Substitutions in a minibinder against flagellar protein FliS

The target is flagellar protein FliS from Piscirickettsiaceae.

Target sequence: MTANDMSLETQNSLLNDYPRNSEQEKQLSMNPEYAILLLLQGAIDKGNLALACHQSRSMTEKGFHIGRMTSIVDALRDRLDFNYKIAYDLETLYFYIDKCLQESVFEQGTENLEAALQMLEEIKTAWQISMESAEEMTA

Starting minibinder sequence: MLPKKLRKGQPPWDFFPFGGPGGGPSSSPKDIIKLLREYVDSLREIKRKMREWKRASPEERERLEEELYRMMEENYKKLRALLRAVEEFLKKRR

The predicted pose of the binder on its target:
């Protein structure tokens, strides 16, 4: 990643909103792909906040959290490296999630918000499996 | 030849145009989530089997490699089913 990356500045802002302990800081400096896990977790956290807002009928705040989820998904899409074949598959999934988030803003229920949230959770799990297989033997 | 190499040279939405036999079923968010979970579960099983392969004696490795190959083929089929369902959903939403 370069210092000129507009996506990097956005990612740094989103990461600064996410609380981190000293182990997470160490992981981030040692493994840049750890930033992807933090972004995914951040989007999931915002999704849970949006669900809570929906349940409490705080619809303006719900929309604010969905907007933050959309920004994080955009940052994840900007990090895709299309030299790797998996990036095309991930772009398709992120595009679908973005559509679900768009539909969830004024939705009477939570079906689209929950779909986006559940998909982000599964993508995070797939990413953890990939990173774990690379580091499994050191543990 | 593994299908993955022959099929990964193109964007996923161009790879299998819609119109397969019997027409595509309607895709819903629940169907897409289920397919994604099946794909991820398959990935987890493959990684568990790879750990068995790494720890296996030379005599056992050939059998485990055959199992891994089969599991990877099934995993690829799950990925294609997932992407097909997502593409159908996106097509309906213009």
């Amino acid at each position: 990643m370069t210092a000129n990356d507009m996506s990097l500045e956005t990612q740094n802002s989103l990461l600064n909103d996410y609380p981190r302990n000293s182990e997470q800081e160490k992981q981030l400096s040692m493994n840049p792909e750890y930033a992807i896990l933090l972004l995914l977790q951040g989007a999931i956290d915002k999704g849970n906040l949006a669900l809570a807002c929906h349940q409490s009928r705080s619809m303006t705040e719900k929309g604010f959290h969905i907007g933050r989820m959309t920004s994080i998904v955009d940052a994840l899409r900007d990090r895709l490296d299309f030299n790797y074949k998996i990036a095309y598959d991930l772009e398709t999934l992120y595009f679908y999630i973005d559509k679900c988030l768009q539909e969830s803003v004024f939705e009477q229920g939570t079906e689209n918000l929950e779909a986006a949230l559940q998909m982000l959770e599964e993508i995070k799990t797939a990413w953890q499996i990939s990173m774990e297989s690379a580091e499994e033997m050191t543990a | 030849m593994l299908p993955k190499k022959l099929r990964k040279g193109q964007p996923p939405w161009d790879f299998f145009p819609f119109g397969g036999p019997g027409g595509g079923p309607s895709s819903s968010p629940k169907d897409i989530i289920k397919l994604l979970r099946e794909y991820v579960d398959s990935l987890r099983e493959i990684k568990r089997k790879m750990r068995e392969w790494k720890r296996a004696s030379p005599e056992e490795r050939e059998r485990l490699e055959e199992e891994l190959y089969r599991m990877m083929e099934e995993n690829y089929k799950k990925l294609r089913a997932l992407l097909r369902a997502v593409e159908e959903f996106l097509k309906k939403r213009r």

All structures and effects on binding described here are computational predictions, not measurements.

The first design, L83V, comes out far ahead of the starting sequence in the prediction. In the binder's second helix, L83 lies against target D89 and T92, whereas the shorter V83 keeps only D89. The binder repositions: its I33 trades target A115 for M119, its L79 reaches D89, and its K47 exchanges a hydrogen bond to S133 for a salt bridge with E132. A smaller nonpolar side chain may let the helices settle more favorably. This design becomes the running best.

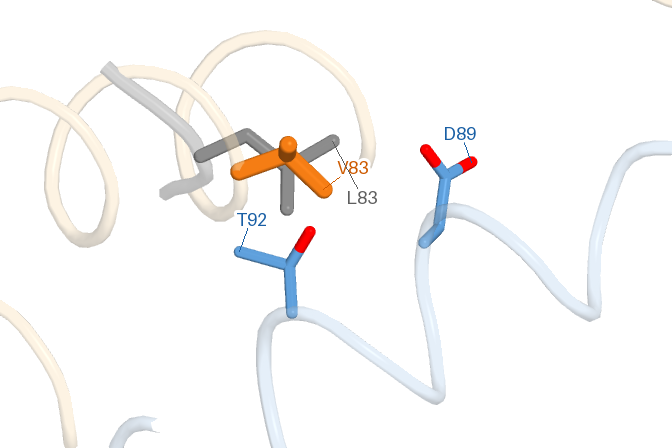
L83V beside target D89 and T92, with the old side chain in gray, the new one in orange and target residues in blue. Here and below, any dashes link polar atoms that lie close in one sampled model; the discussion ignores those that don't recur across predictions.

L79Q+F89N is expected to be a weaker binder than the running best. Both positions are in the second helix. Q79 replaces packing on target D89 with a hydrogen bond, and N89 still meets target Y96 but without an aromatic ring. As the binder moves, its I32 loses target M119 and its L82 loses L93. Reduced nonpolar packing may outweigh the polar gain, although the two substitutions cannot be separated.

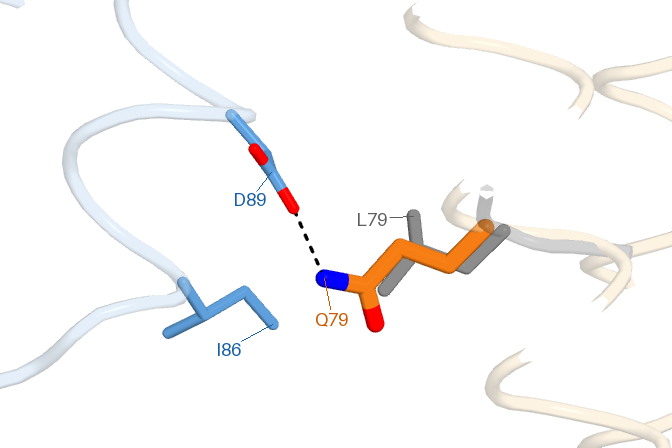
L79Q near target I86 and D89.

K8H leaves predicted binding about the same and is not kept. The position lies in the binder's N-terminal loop, where neither lysine nor histidine makes lasting contact with the target.

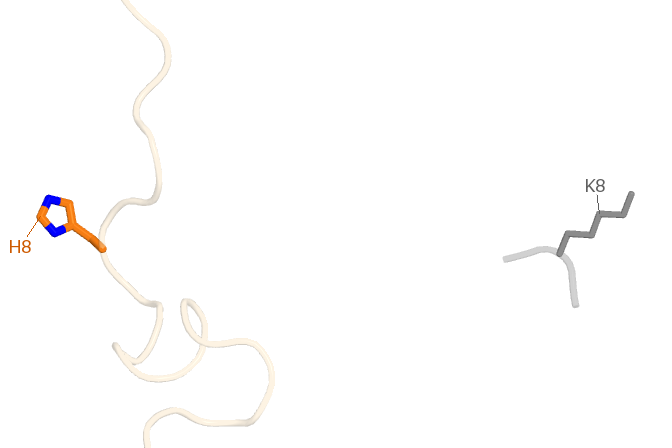
K8H, with the old binder overlaid on the new pose and no target residue close enough to draw.

With P11L, the prediction is again roughly level with the running best. Neither side chain at this loop position engages the target consistently. A shift brings binder L79 against target I86 without evident benefit, and proline stays.

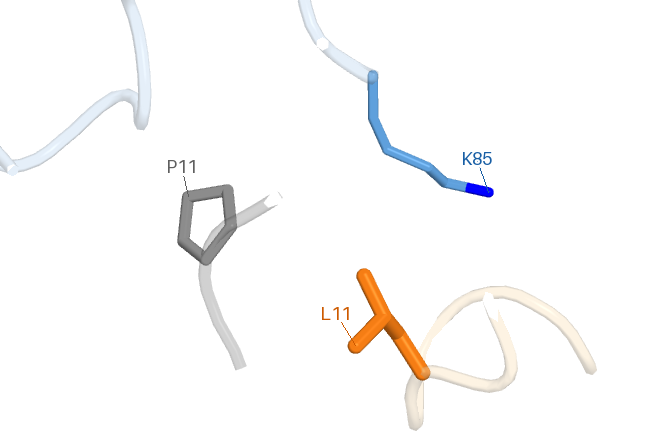
P11L near target K85, with the old binder overlaid on the new pose.

I33S+K54I falls far behind in the prediction. In the first helix, I33 rests on target Q118 and M119, while the small, polar S33 only grazes Q118. I54 lies against target E136 but lacks the hydrogen bond that K54 makes to its backbone. Binder I32, R37 and L79 also lose packing as the pose changes. Either substitution could account for the decline, since each removes an interaction.

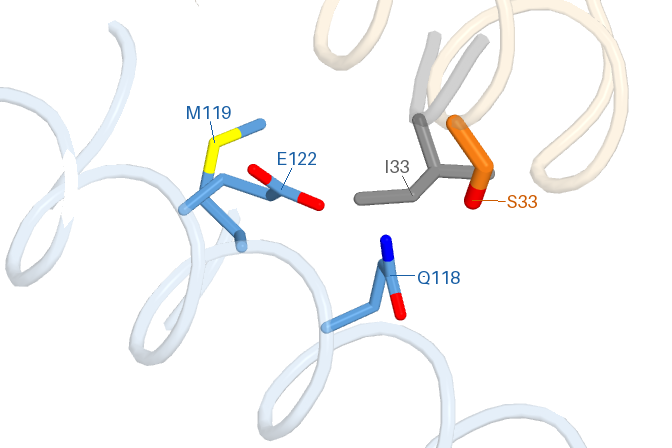
I33S beside target Q118, M119 and E122.

For P29D+F89V, the expectation is weaker binding. P29, in the first helix, only brushes target Y96 and A115, whereas D29 forms a hydrogen bond to Y96. V89 still touches that tyrosine with a smaller surface than phenylalanine offers, and binder I33 moves from target M119 to A115. Both designs that replace F89 so far trail the running best, suggesting that its ring matters, but each carries a second substitution.

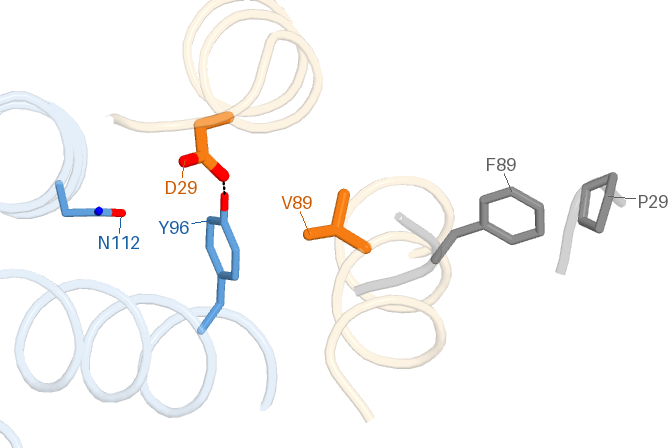
P29D+F89V with target Y96 and N112, the old binder overlaid on the new pose.

R44F is expected to be a much weaker binder. Arginine and phenylalanine at this first-helix position both lie against target I129, and although the pose shifts, the contacts do not explain the loss. Arginine's charge or flexibility may be important here.

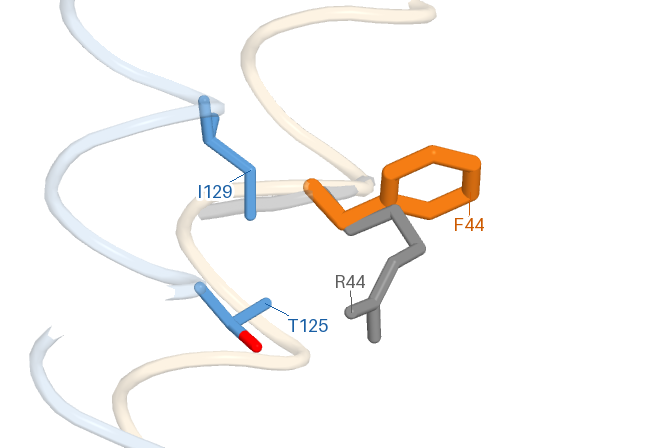
R44F beside target T125 and I129.

K5R makes no appreciable difference to the prediction and is set aside. It preserves a positive charge in the N-terminal loop, and neither residue holds a stable target contact. In the shifted pose, binder R51 comes to rest against target E136.

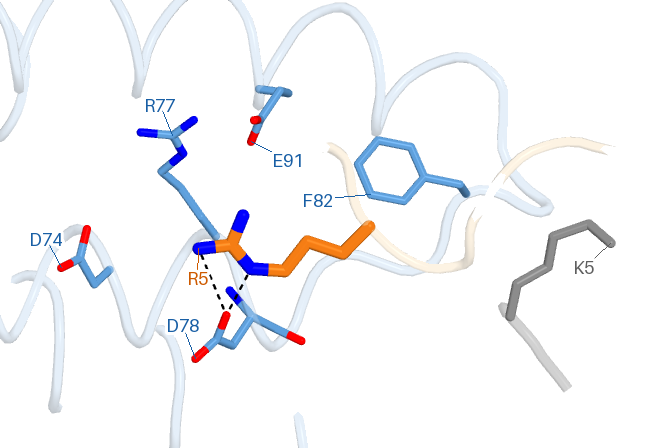
K5R with target D74, R77, D78, F82 and E91, the old binder overlaid on the new pose.

K5R+R7K also comes out about even with the running best. Here R5 forms a salt bridge with target D78 but sits near the like charge of target R77, so attraction and repulsion may offset each other. Loop position 7 has no persistent contact before or after. Neither substitution is carried forward.

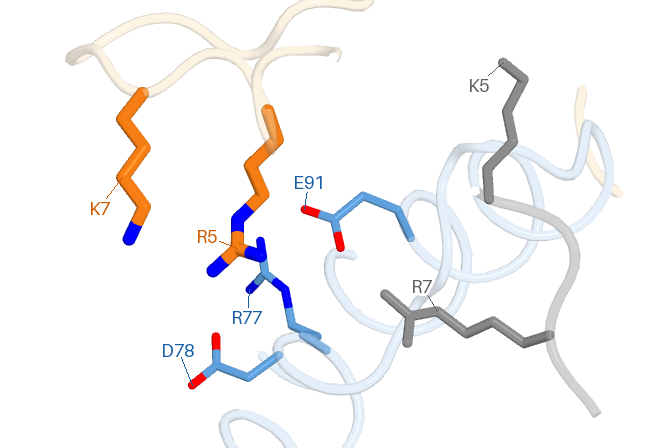
K5R+R7K with target R77, D78 and E91, the old binder overlaid on the new pose.

F15W+R44I comes out far behind in the prediction. Loop position 15 has no stable hold on the target with either aromatic residue. I44 keeps the contact with target I129, while the binder shifts and its I33 loses target M119. Given the result for R44F, removal of the arginine is the likelier cause: touching I129 with a nonpolar side chain seems insufficient.

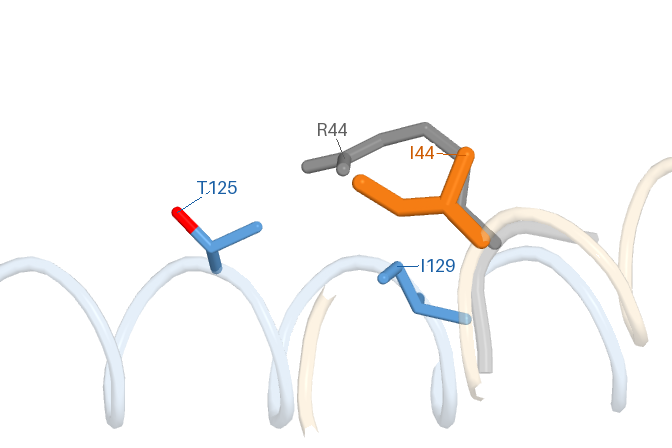
R44I beside target T125 and I129.

P17V+I33L is predicted to bind more weakly than the running best. Loop position 17 remains without a regular partner, and L33 meets target Q118 and M119 just as isoleucine does. The pose shifts, but the contacts give no clear explanation. The different branching of leucine or the loss of proline's rigidity could be responsible.

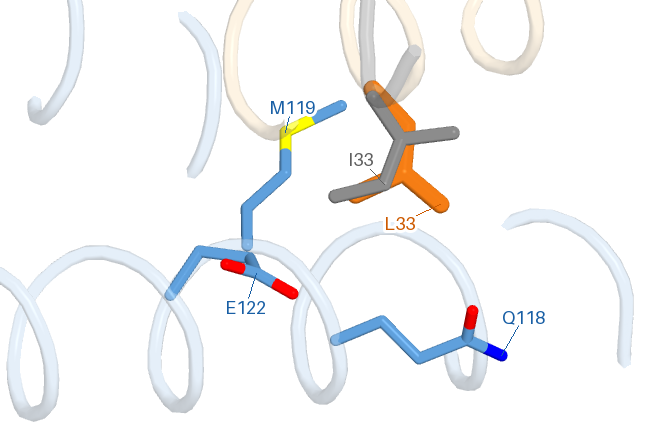
I33L beside target Q118, M119 and E122.

L36Y is expected to make a far weaker binder. L36, in the first helix, fits against target M119 and E122, but with tyrosine no reliable binding arrangement emerges. A bulky, rigid ring with a polar hydroxyl is probably hard to accommodate here.

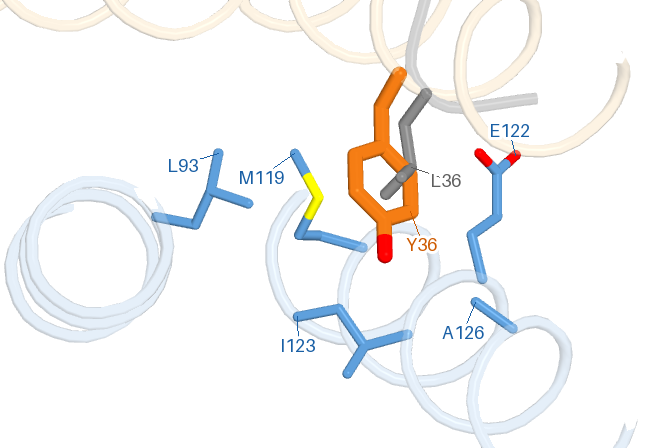
L36Y among target L93, M119, E122, I123 and A126.

In the prediction, W13S+V83N trails the running best by a wide margin. Loop position 13 makes no lasting target contact with either residue. N83 stays against target D89 and adds hydrogen bonds to D89 and T92, yet binder I32 and I33 lose target M119, and L82 loses L93. The polar side chain may draw the binder out of its favorable packing, although a contribution from W13S cannot be excluded.

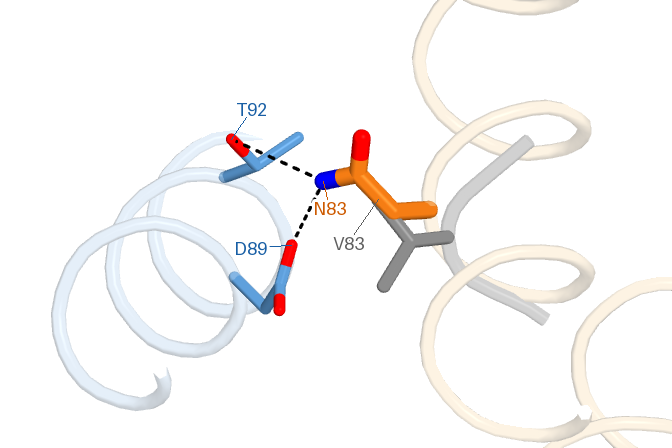
V83N beside target D89 and T92.

V40H puts the design far behind in the prediction. V40 sits in the first helix against target E122 and T125, and with histidine the binder's placement becomes too uncertain to assign contacts. The larger, more polar ring plausibly crowds a space suited to valine.

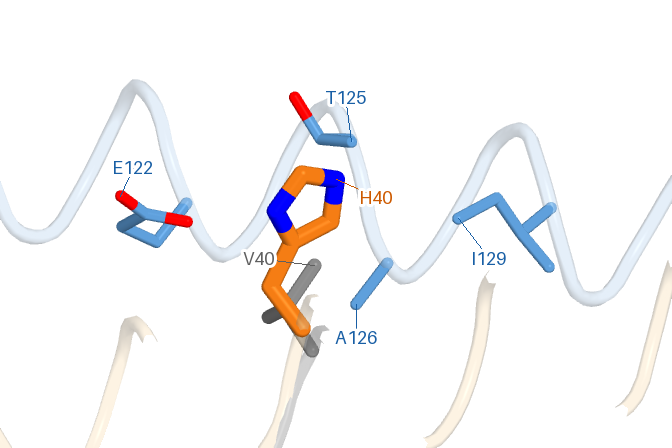
V40H among target E122, T125, A126 and I129.

Much weaker binding is expected for L82H+L90V. In the second helix, H82 retains the contact with target L93 and also reaches M119, placing a polar ring against nonpolar side chains. V90 still meets target F95, with a shorter reach than leucine. Binder I32 loses M119 and L79 loses D89, while loop residues Q10, P11 and P12 settle on target Y84, W127 and S130. These additions apparently do not compensate, and neither substitution can be singled out.

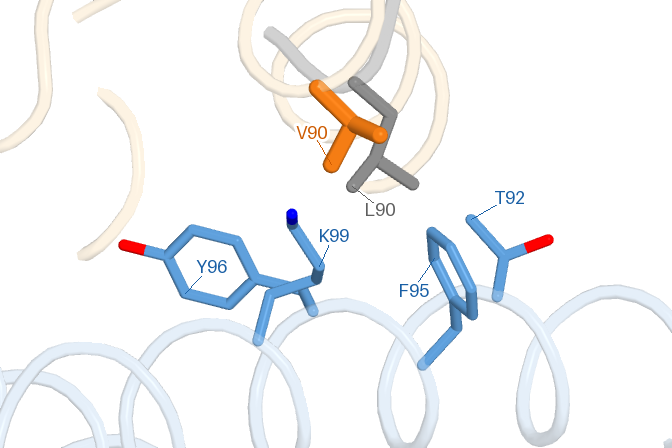
L90V near target T92, F95, Y96 and K99.

L36M+R93H comes out ahead in the prediction and becomes the running best. M36 keeps leucine's contacts with target M119 and E122 and extends to I123. Unlike tyrosine, methionine is slender and flexible, which may let it reach further without crowding. Just beyond the second helix, R93's salt bridge with target E103 gives way to a backbone hydrogen bond between H93 and target K99. Binder L90 also gains K99, while I32 and I33 lose M119. The improvement belongs to the pair, as neither substitution is tested alone.

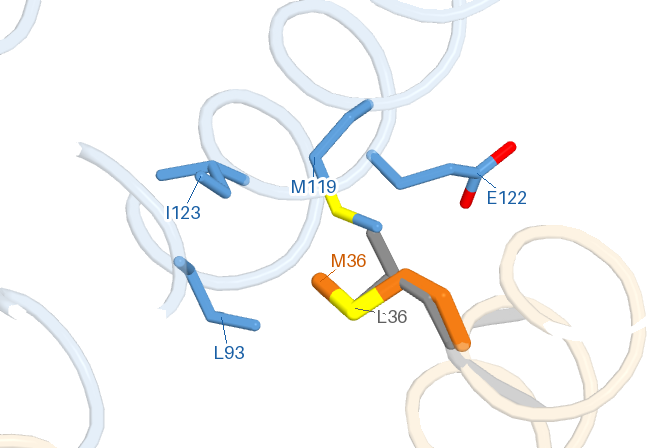
L36M among target L93, M119, E122 and I123.

The best design overall is L36M+L83V+R93H. It is expected to be a much stronger binder than the starting sequence, and its interface is predicted with confidence.

Final sequence: MLPKKLRKGQPPWDFFPFGGPGGGPSSSPKDIIKLMREYVDSLREIKRKMREWKRASPEERERLEEELYRMMEENYKKLRALVRAVEEFLKKHR

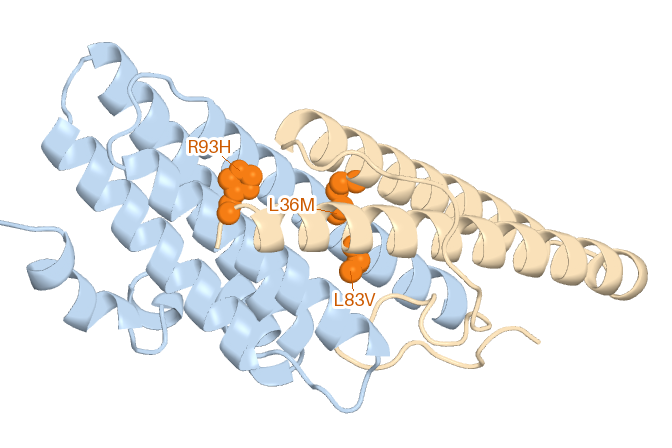
The final complex, with the target in pale blue, the binder in pale orange and side chains that differ from the start as orange spheres.

Against this target, the predictions favor two binder helices with closely fitted, mostly nonpolar side chains. On the first, I32 meets target Y96, I33 meets Q118, and M36 covers M119, E122 and I123. Position 36 suits a nonaromatic, nonpolar residue, and position 40 a compact one such as valine, against target E122 and T125. Further along, binder L43 contacts target A126 and I129, and M50 and W53 contact M137. On the second helix, valine at 83 beside target D89 gives the clearest predicted gain. It is accompanied by L82 on target L93, V86 on T92 and Y96, the aromatic F89 on Y96, and L90 on F95 and K99, with H93 adding a backbone hydrogen bond to K99.

Positive side chains complement the target's acidic residues: binder R37 pairs with E122, K47 with E132, R51 with E136 and R80 with D89, while K54 bonds to the backbone of E136 and A139. The predictions also favor keeping arginine at 44. They disfavor tyrosine at 36, histidine at 40 and, on the less certain evidence of paired substitutions, polar replacements at 33, 79, 82, 83 and 89, even where these add hydrogen bonds. The substitutions tried at loop positions 5, 7, 8 and 11 offer no predicted advantage.